# Shaping a minibinder against a colanic acid biosynthesis acetyltransferase

The target, a bacterial colanic acid biosynthesis acetyltransferase: MRLVWRIVWLLAYRPSPKVFHGWRRLLLRGFGAKIAKDAYTHPSVKIWAPWNLEMGSLSCLGPDVDCYSVDRIVIAPRAVVSQYSFLCTATHDYRVASRPVVTSPIVIRERAWVAADAFIGPGVTIGEGAVVGARSSVYRDVEPWTIVAGNPARILKNYTHTADRESR

The starting binder, a helical protein of 78 residues: SKKEKLKEFQKKFAKHFKDYLKGDIDPEEFVLALLQLIANVFGFKEEAAKFEALLDNGGTAEEVAELLYDAMMKKLND

This is the structural model for those sequences.
């Protein structure tokens, strides 16, 4: 199934015009992805395994995002993953001589924003409304409404829940 | 036109994809149907013989798919 998806990605998904949103969602769903009707994926997004991908309402994977879904990746509603970011669910256990693959899921919670060219490591949850600064490397969970940046990413700021402000 | 070719491709692809998902054709049959569909829709008759020769000489379906991708993108950009 992975080889067939690779060929379909190359010949049907990647060449699609940017405005063919429904076509890309159809392809992803056919390979088992759970994609909301208004979720967006750019044609250049690499998706390792659509059957491990879930995208909520108004969520977005920007250009050249590497959606490395060897394990589950969940992009919750209104969450945005900006261009060139790498959602990396897999690594190798360096403590074992054969260096076997180990995987852990990634969850990007509601309204979270992963800015450009960020790395998100295996098993990381990005909390609701959290912001990962551009070119950051995140190896640990990020609390809701928290801004992190750097390599390794560190807390820059916490901010008040802004639900009431959004209604204005 | 490019838009008409893409729509024709999408319609015929969807039929083969449905057959594959139902298990009516296996992965190899589906990949071959996809390669032939692209060659027919985009008019790659001379390239099709080249791609078949590559497969006969031990090339992989992925290698053929990359060559078809390049040819298709060249034609779509004209």
């Amino acid at each position: 199934m992975r080889l067939v998806w690779r060929i379909v990605w190359l010949l049907a998904y990647r060449p699609s015009p940017k405005v063919f949103h429904g076509w890309r969602r159809l392809l992803l769903r056919g390979f088992g992805a759970k994609i909301a009707k208004d979720a967006y994926t750019h044609p250049s997004v690499k998706i390792w395994a659509p059957w491990n991908l879930e995208m909520g309402s108004l969520s977005c994977l920007g250009p050249d995002v590497d959606c490395y879904s060897v394990d589950r990746i969940v992009i919750a509603p209104r969450a945005v993953v900006s261009q060139y970011s790498f959602l990396c669910t897999a690594t190798h256990d360096y403590r074992v001589a054969s260096r076997p693959v180990v995987t852990s899921p990634i969850v990007i919670r509601e309204r979270a924003w992963v800015a450009a060219d960020a790395f998100i490591g295996p098993g990381v949850t990005i909390g609701e409304g959290a912001v990962v600064g551009a070119r950051s490397s995140v190896y640990r969970d990020v609390e809701p409404w928290t801004i992190v940046a750097g390599n390794p990413a560190r807390i820059l700021k916490n901010y008040t829940h802004t639900a009431d402000r959004e209604s204005r | 036109s490019k838009k008409e070719k893409l729509k024709e491709f999408q319609k015929k692809f969807a039929k083969h994809f449905k057959d594959y998902l139902k298990g009516d054709i296996d992965p190899e049959e589906f990949v071959l149907a996809l390669l032939q569909l692209i060659a027919n829709v985009f008019g790659f008759k001379e390239e099709a013989a080249k791609f078949e020769a590559l497969l006969d000489n031990g090339g992989t379906a992925e290698e053929v798919a990359e060559l078809l991708y390049d040819a298709m993108m060249k034609k779509l950009n004209d």

The site is a largely hydrophobic, mostly helical stretch running from target Met1 to Phe31, with a loop that holds Arg14, Pro15, Pro17 and Phe20. Binder helices 1, 2 and 4 lie against it.

Every structure and binding effect here is inferred by computation, not observed. Substitutions are always in the binder, and each mutant is compared with its parent, the best design so far.

## 1. Positions 6 and 17

On helix 1, we put alanine in place of Leu6, which touches target Pro17, and valine in place of Phe17, which touches target Gly30 and Phe31. Does this compromise predicted binding?

Result: No, it roughly matches the parent, which stays. Ala6 meets target Phe20 and Val17 keeps only Phe31. New contacts elsewhere may offset the losses.

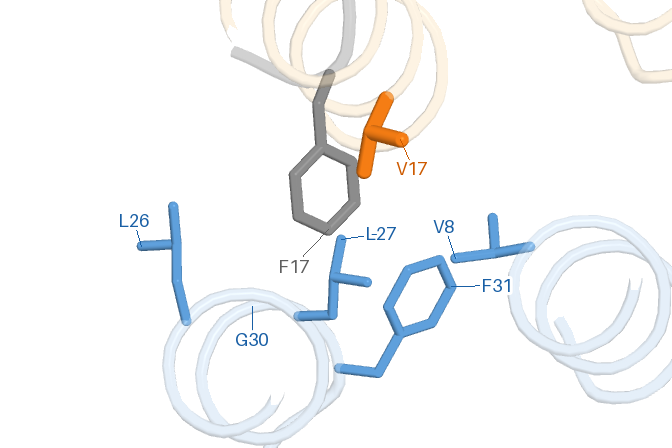
Valine in place of Phe17 near target Leu27, Gly30 and Phe31, with the old side chain gray, the new one orange and the target's residues blue. Only one of the repeated predictions is pictured each time, with dashes for its possible hydrogen bonds; a bond that most other predictions lack is treated as absent in the text.

## 2. Positions 6, 61 and 72

Now we try methionine in place of Leu6, beside target Pro17; phenylalanine in place of Ala61, which grazes target Ile7; and glutamine in place of Met72, against target Leu11 and Pro15. Would you keep this mutant or drop it?

Result: Keep it; predicted binding improves, making it the parent. Met6 spans target Pro17 and Phe20, Phe61 still only grazes Ile7, and Gln72 retains Pro15. Methionine's flexible reach may help, though all three substitutions share the credit.

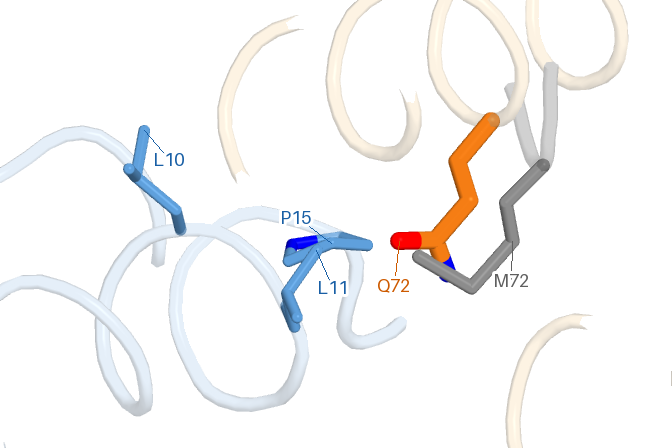
Glutamine in place of Met72, with target Leu10, Leu11 and Pro15.

## 3. Positions 31 and 62

Take alanine in place of Val31 on helix 2 and asparagine in place of Glu62 on helix 4. The old residues touch target Ile7 and Leu3, respectively. Can you say whether the binder attaches better?

Result: No, it is predicted to attach far less well, and no reliable pose emerges. Lost hydrophobic bulk or lost charge near target Arg6 could be responsible.

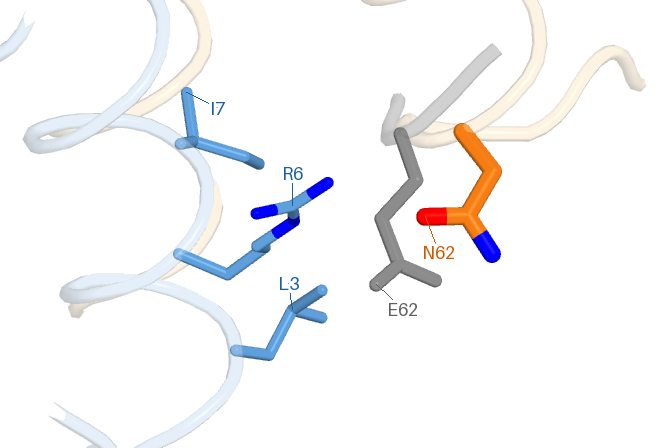
Asparagine in place of Glu62, laid onto the parent's pose, with target Leu3, Arg6 and Ile7.

## 4. Positions 21 and 31

Consider alanine in place of Leu21, which rests on target Gly30, and isoleucine in place of Val31, which rests on target Ile7. Judge the mutant: does binding drop?

Result: No, the prediction holds steady, and the parent stays. Ala21 lets go of the target, while Ile31 reaches target Leu3, Val4 and Ile7. The two effects may cancel.

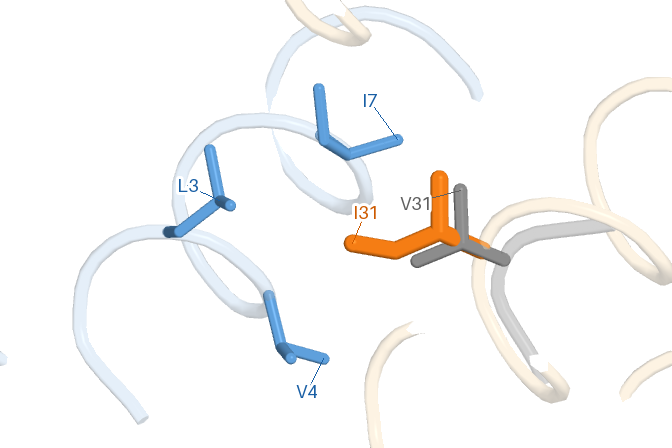
Isoleucine in place of Val31, with target Leu3, Val4 and Ile7.

## 5. Positions 61 and 65

On helix 4, we put alanine in place of Phe61, which skims target Ile7, and tryptophan in place of Ala65, which sits against target Ile7 and Leu11. Is binding compromised?

Result: Yes, severely in the prediction, with no dependable pose. The starting binder docks with Ala61, so suspicion falls on tryptophan, probably too large for alanine's space.

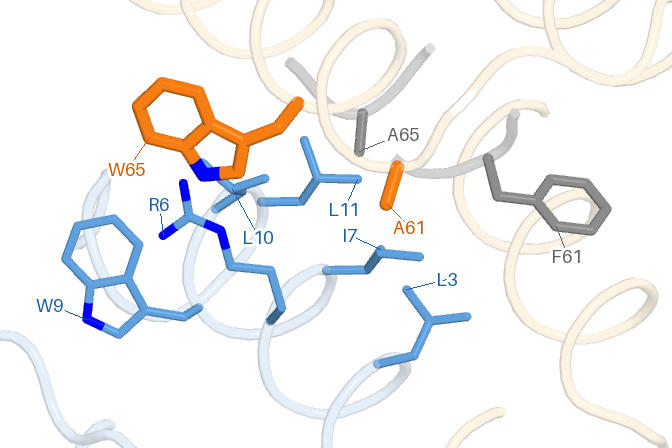
Tryptophan in place of Ala65 and alanine in place of Phe61, laid onto the parent's pose, with target Ile7, Leu10 and Leu11.

## 6. Positions 35 and 44

Next come phenylalanine in place of Leu35 on helix 2, which only brushes target Leu11, and leucine in place of Phe44, a loop residue without lasting target contact. Keep or drop?

Result: Keep it; predicted binding improves greatly, and this becomes the parent. Phe35 covers target Ile7 and Leu11, and binder Gln72 gains a hydrogen bond to the Leu11 backbone. The ring plausibly fills a hydrophobic gap. Leu44 stays off the target, but could act indirectly.

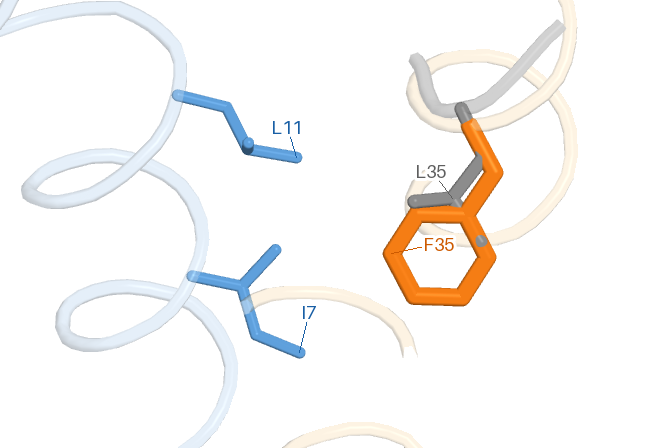
Phenylalanine in place of Leu35, with target Ile7 and Leu11.

## 7. Positions 3 and 14

We put leucine in place of both Lys3 and Ala14 on helix 1, neither of which steadily touches the target. Does the binder attach better than before?

Result: Yes, it is predicted to attach better, and we carry both forward. Binder Leu3 meets target Phe20, and Leu14 meets target Trp23 and Leu26. Burying more nonpolar surface seems to outweigh losing the binder's Gln72 hydrogen bond.

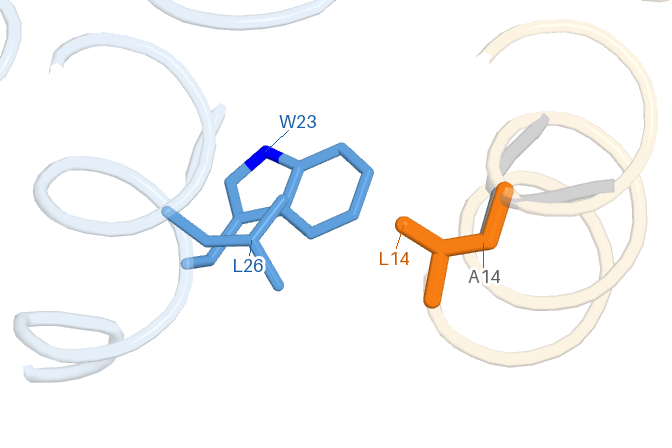
Leucine in place of Ala14, with target Trp23 and Leu26.

## 8. Positions 9, 10 and 21

This mutant has tyrosine in place of Phe9, on target Ala12; asparagine in place of Gln10, on target Phe20 and Trp23; and phenylalanine in place of Leu21, on target Gly30. Does binding drop?

Result: Yes, predicted binding drops sharply. Tyr9 hydrogen-bonds to the target Leu11 backbone and Phe21 adds target Phe31, but Asn10 loses Phe20. Binder Tyr20, Val31 and Leu34 each lose a contact too, suggesting disturbed packing.

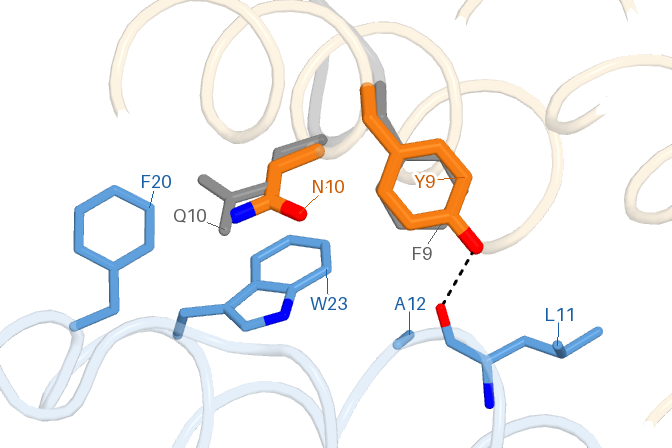
Tyrosine in place of Phe9 and asparagine in place of Gln10, with target Leu11, Ala12, Phe20 and Trp23.

## 9. Positions 17 and 21

Try leucine in place of Phe17, which now spans target Leu26, Leu27, Gly30 and Phe31, and phenylalanine in place of Leu21, beside Gly30. Does the pair compromise binding?

Result: Yes, the prediction worsens. Leu17 keeps only target Phe31. Phe21 also reaches Phe31, while binder Tyr20 again loses it. Since valine at 17 is tolerated in the first mutant, crowding by Phe21 may matter more.

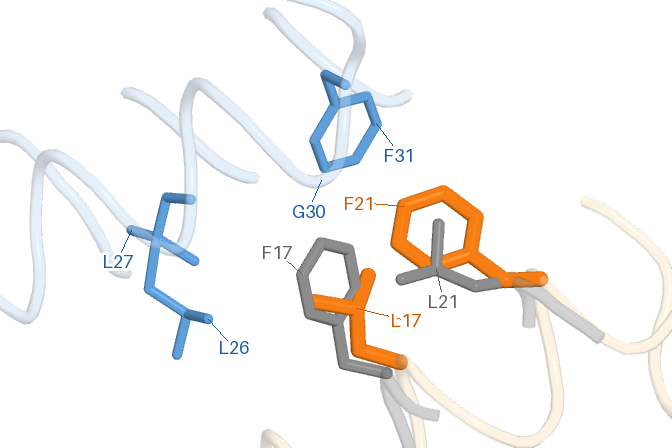
Leucine in place of Phe17 and phenylalanine in place of Leu21, with target Leu26, Leu27, Gly30 and Phe31.

## 10. Positions 20 and 27

We put phenylalanine in place of Tyr20, which touches target Val4 and Phe31, and methionine in place of Pro27, which grazes Val4 from helix 2. Would you keep them?

Result: Drop them; predicted binding suffers. Phe20 trades target Phe31 for Met1, and Met27 settles on Val4, while binder Met6, Phe17 and Val31 lose contacts. Perhaps proline's rigidity helps position the helices.

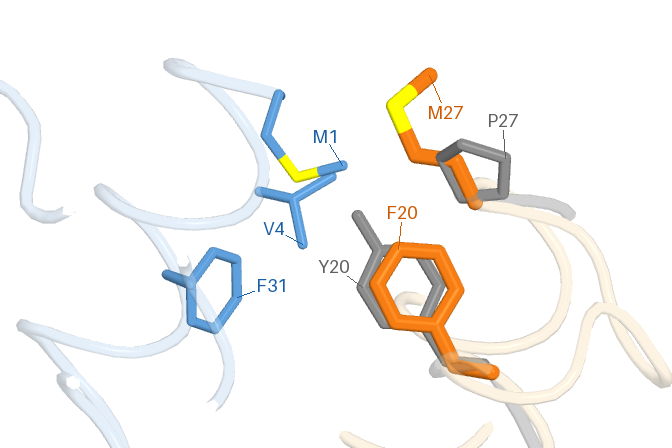
Phenylalanine in place of Tyr20 and methionine in place of Pro27, with target Met1, Val4 and Phe31.

## 11. Positions 7, 10 and 31

Take arginine in place of Lys7, which lacks a steady contact; asparagine in place of Gln10, on target Phe20 and Trp23; and isoleucine in place of Val31, on target Val4 and Ile7. Is attachment better?

Result: No, it is predicted to be about as before, so the parent stays. Arg7 picks up target Phe20 as Asn10 loses it, possibly compensating. Ile31 again adds target Leu3 without evident benefit.

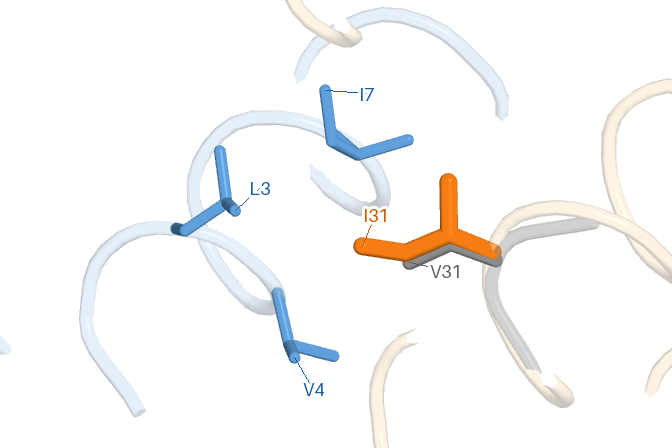
Isoleucine in place of Val31, with target Leu3, Val4 and Ile7.

## 12. Positions 10, 14 and 35

Here we have methionine in place of Gln10, on target Phe20 and Trp23; valine in place of Leu14, on target Trp23 and Leu26; and leucine in place of Phe35, on target Ile7 and Leu11. What is your judgment: does binding drop?

Result: Yes, steeply in the prediction. Met10 keeps both partners, but Val14 loses target Leu26 and Leu35 merely brushes Leu11. Shrinking these two side chains probably undoes earlier gains.

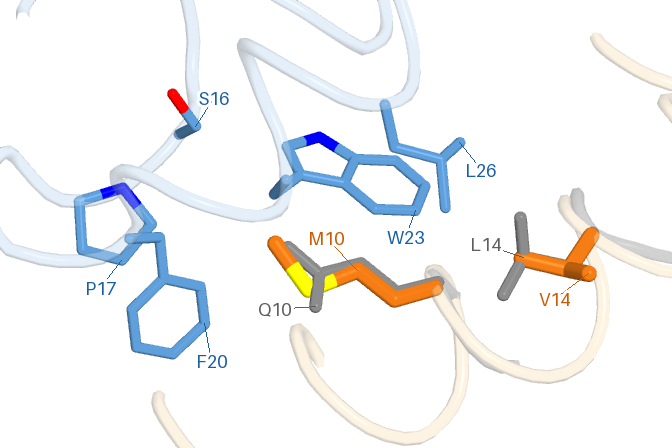
Methionine in place of Gln10 and valine in place of Leu14, with target Phe20, Trp23 and Leu26.

## 13. Positions 10, 21 and 33

We combine asparagine in place of Gln10, on target Phe20 and Trp23; phenylalanine in place of Leu21, on target Gly30; and lysine in place of Ala33, which has no stable target contact. Does this compromise binding?

Result: Yes, predicted binding weakens. Asn10 keeps only target Trp23, Phe21 only Gly30, and Lys33 gains nothing. As in every Phe21 mutant, binder Tyr20 loses target Phe31 and binder Val31 loses target Val4, which suggests the ring displaces its neighbours.

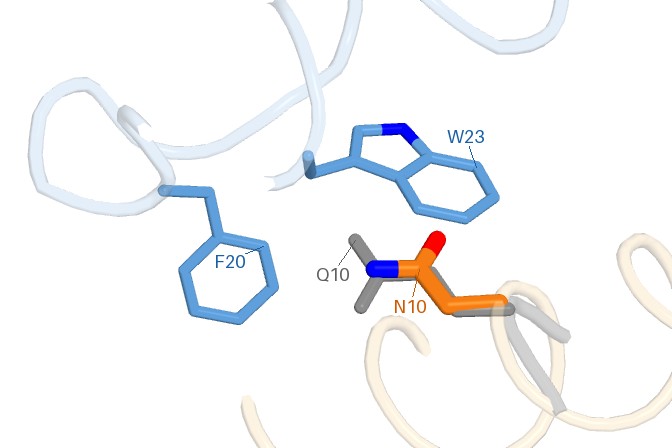
Asparagine in place of Gln10, with target Phe20 and Trp23.

## 14. Positions 27 and 68

Consider methionine in place of Pro27 and isoleucine in place of Leu68 on helix 4. The old residues lightly touch target Val4 and Leu11, respectively. Keep or drop?

Result: Drop it; predicted binding declines. Met27 reaches target Leu3 and Val4, and Ile68 closes on Leu11. Yet binder Met6 and Phe17 lose contacts, as with the earlier Met27 mutant, so local gains may cost fit along helix 1.

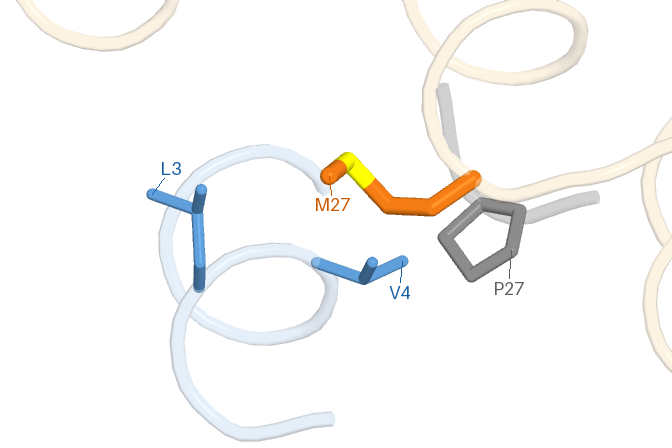
Methionine in place of Pro27, with target Leu3 and Val4.

## 15. Positions 30, 68 and 72

We put tyrosine in place of Phe30, on target Val4 and Val8; phenylalanine in place of Leu68, which skims target Leu11; and valine in place of Gln72, on target Pro15. Does the binder attach better?

Result: No, it is predicted to attach less well. Tyr30 loses target Val8, Phe68 still only skims Leu11, and Val72 falls out of contact. A hydroxyl may suit this greasy patch poorly, and valine may be too short.

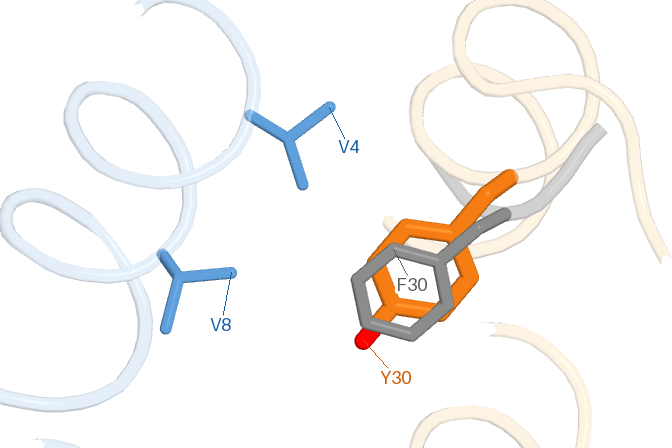
Tyrosine in place of Phe30, with target Val4 and Val8.

## What this target wants

The best design is mutant 7, predicted to bind far better than the start: SKLEKMKEFQKKFLKHFKDYLKGDIDPEEFVLALFQLIANVFGLKEEAAKFEALLDNGGTFEEVAELLYDAQMKKLND

It carries Leu3, Met6, Leu14, Phe35, Leu44, Phe61 and Gln72.

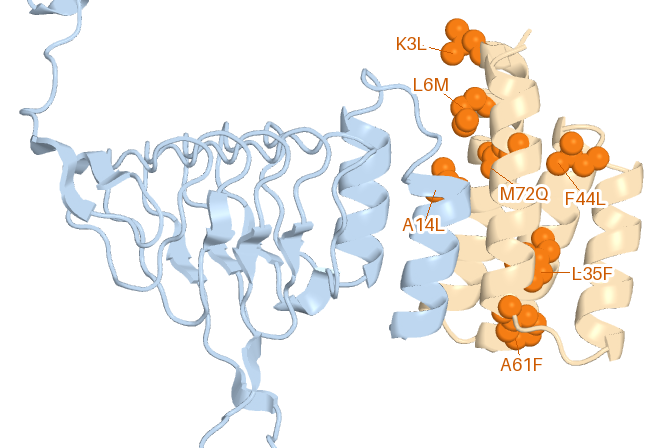
The whole final complex, target pale blue and binder pale orange, with side chains that differ from the start as orange spheres.

The predictions favor broad, well-fitted hydrophobic cover. On binder helix 1, Leu3 and Met6 cover the target's loop, while Phe13, Leu14 and Phe17 cover the patch around target Trp23 and Leu27. On helix 2, Phe30, valine or isoleucine at 31, Leu34 and Phe35 meet target Val4, Ile7, Val8 and Leu11. Helix 4 appears to need a small residue at 65 and enough length at 72 to reach target Pro15.

With the caution that substitutions come in groups, the predictions disfavor phenylalanine at binder position 21, methionine at 27, tryptophan at 65, smaller side chains at 14 and 35, and alanine at 31 paired with asparagine at 62. They favor added contacts that leave the existing packing largely intact.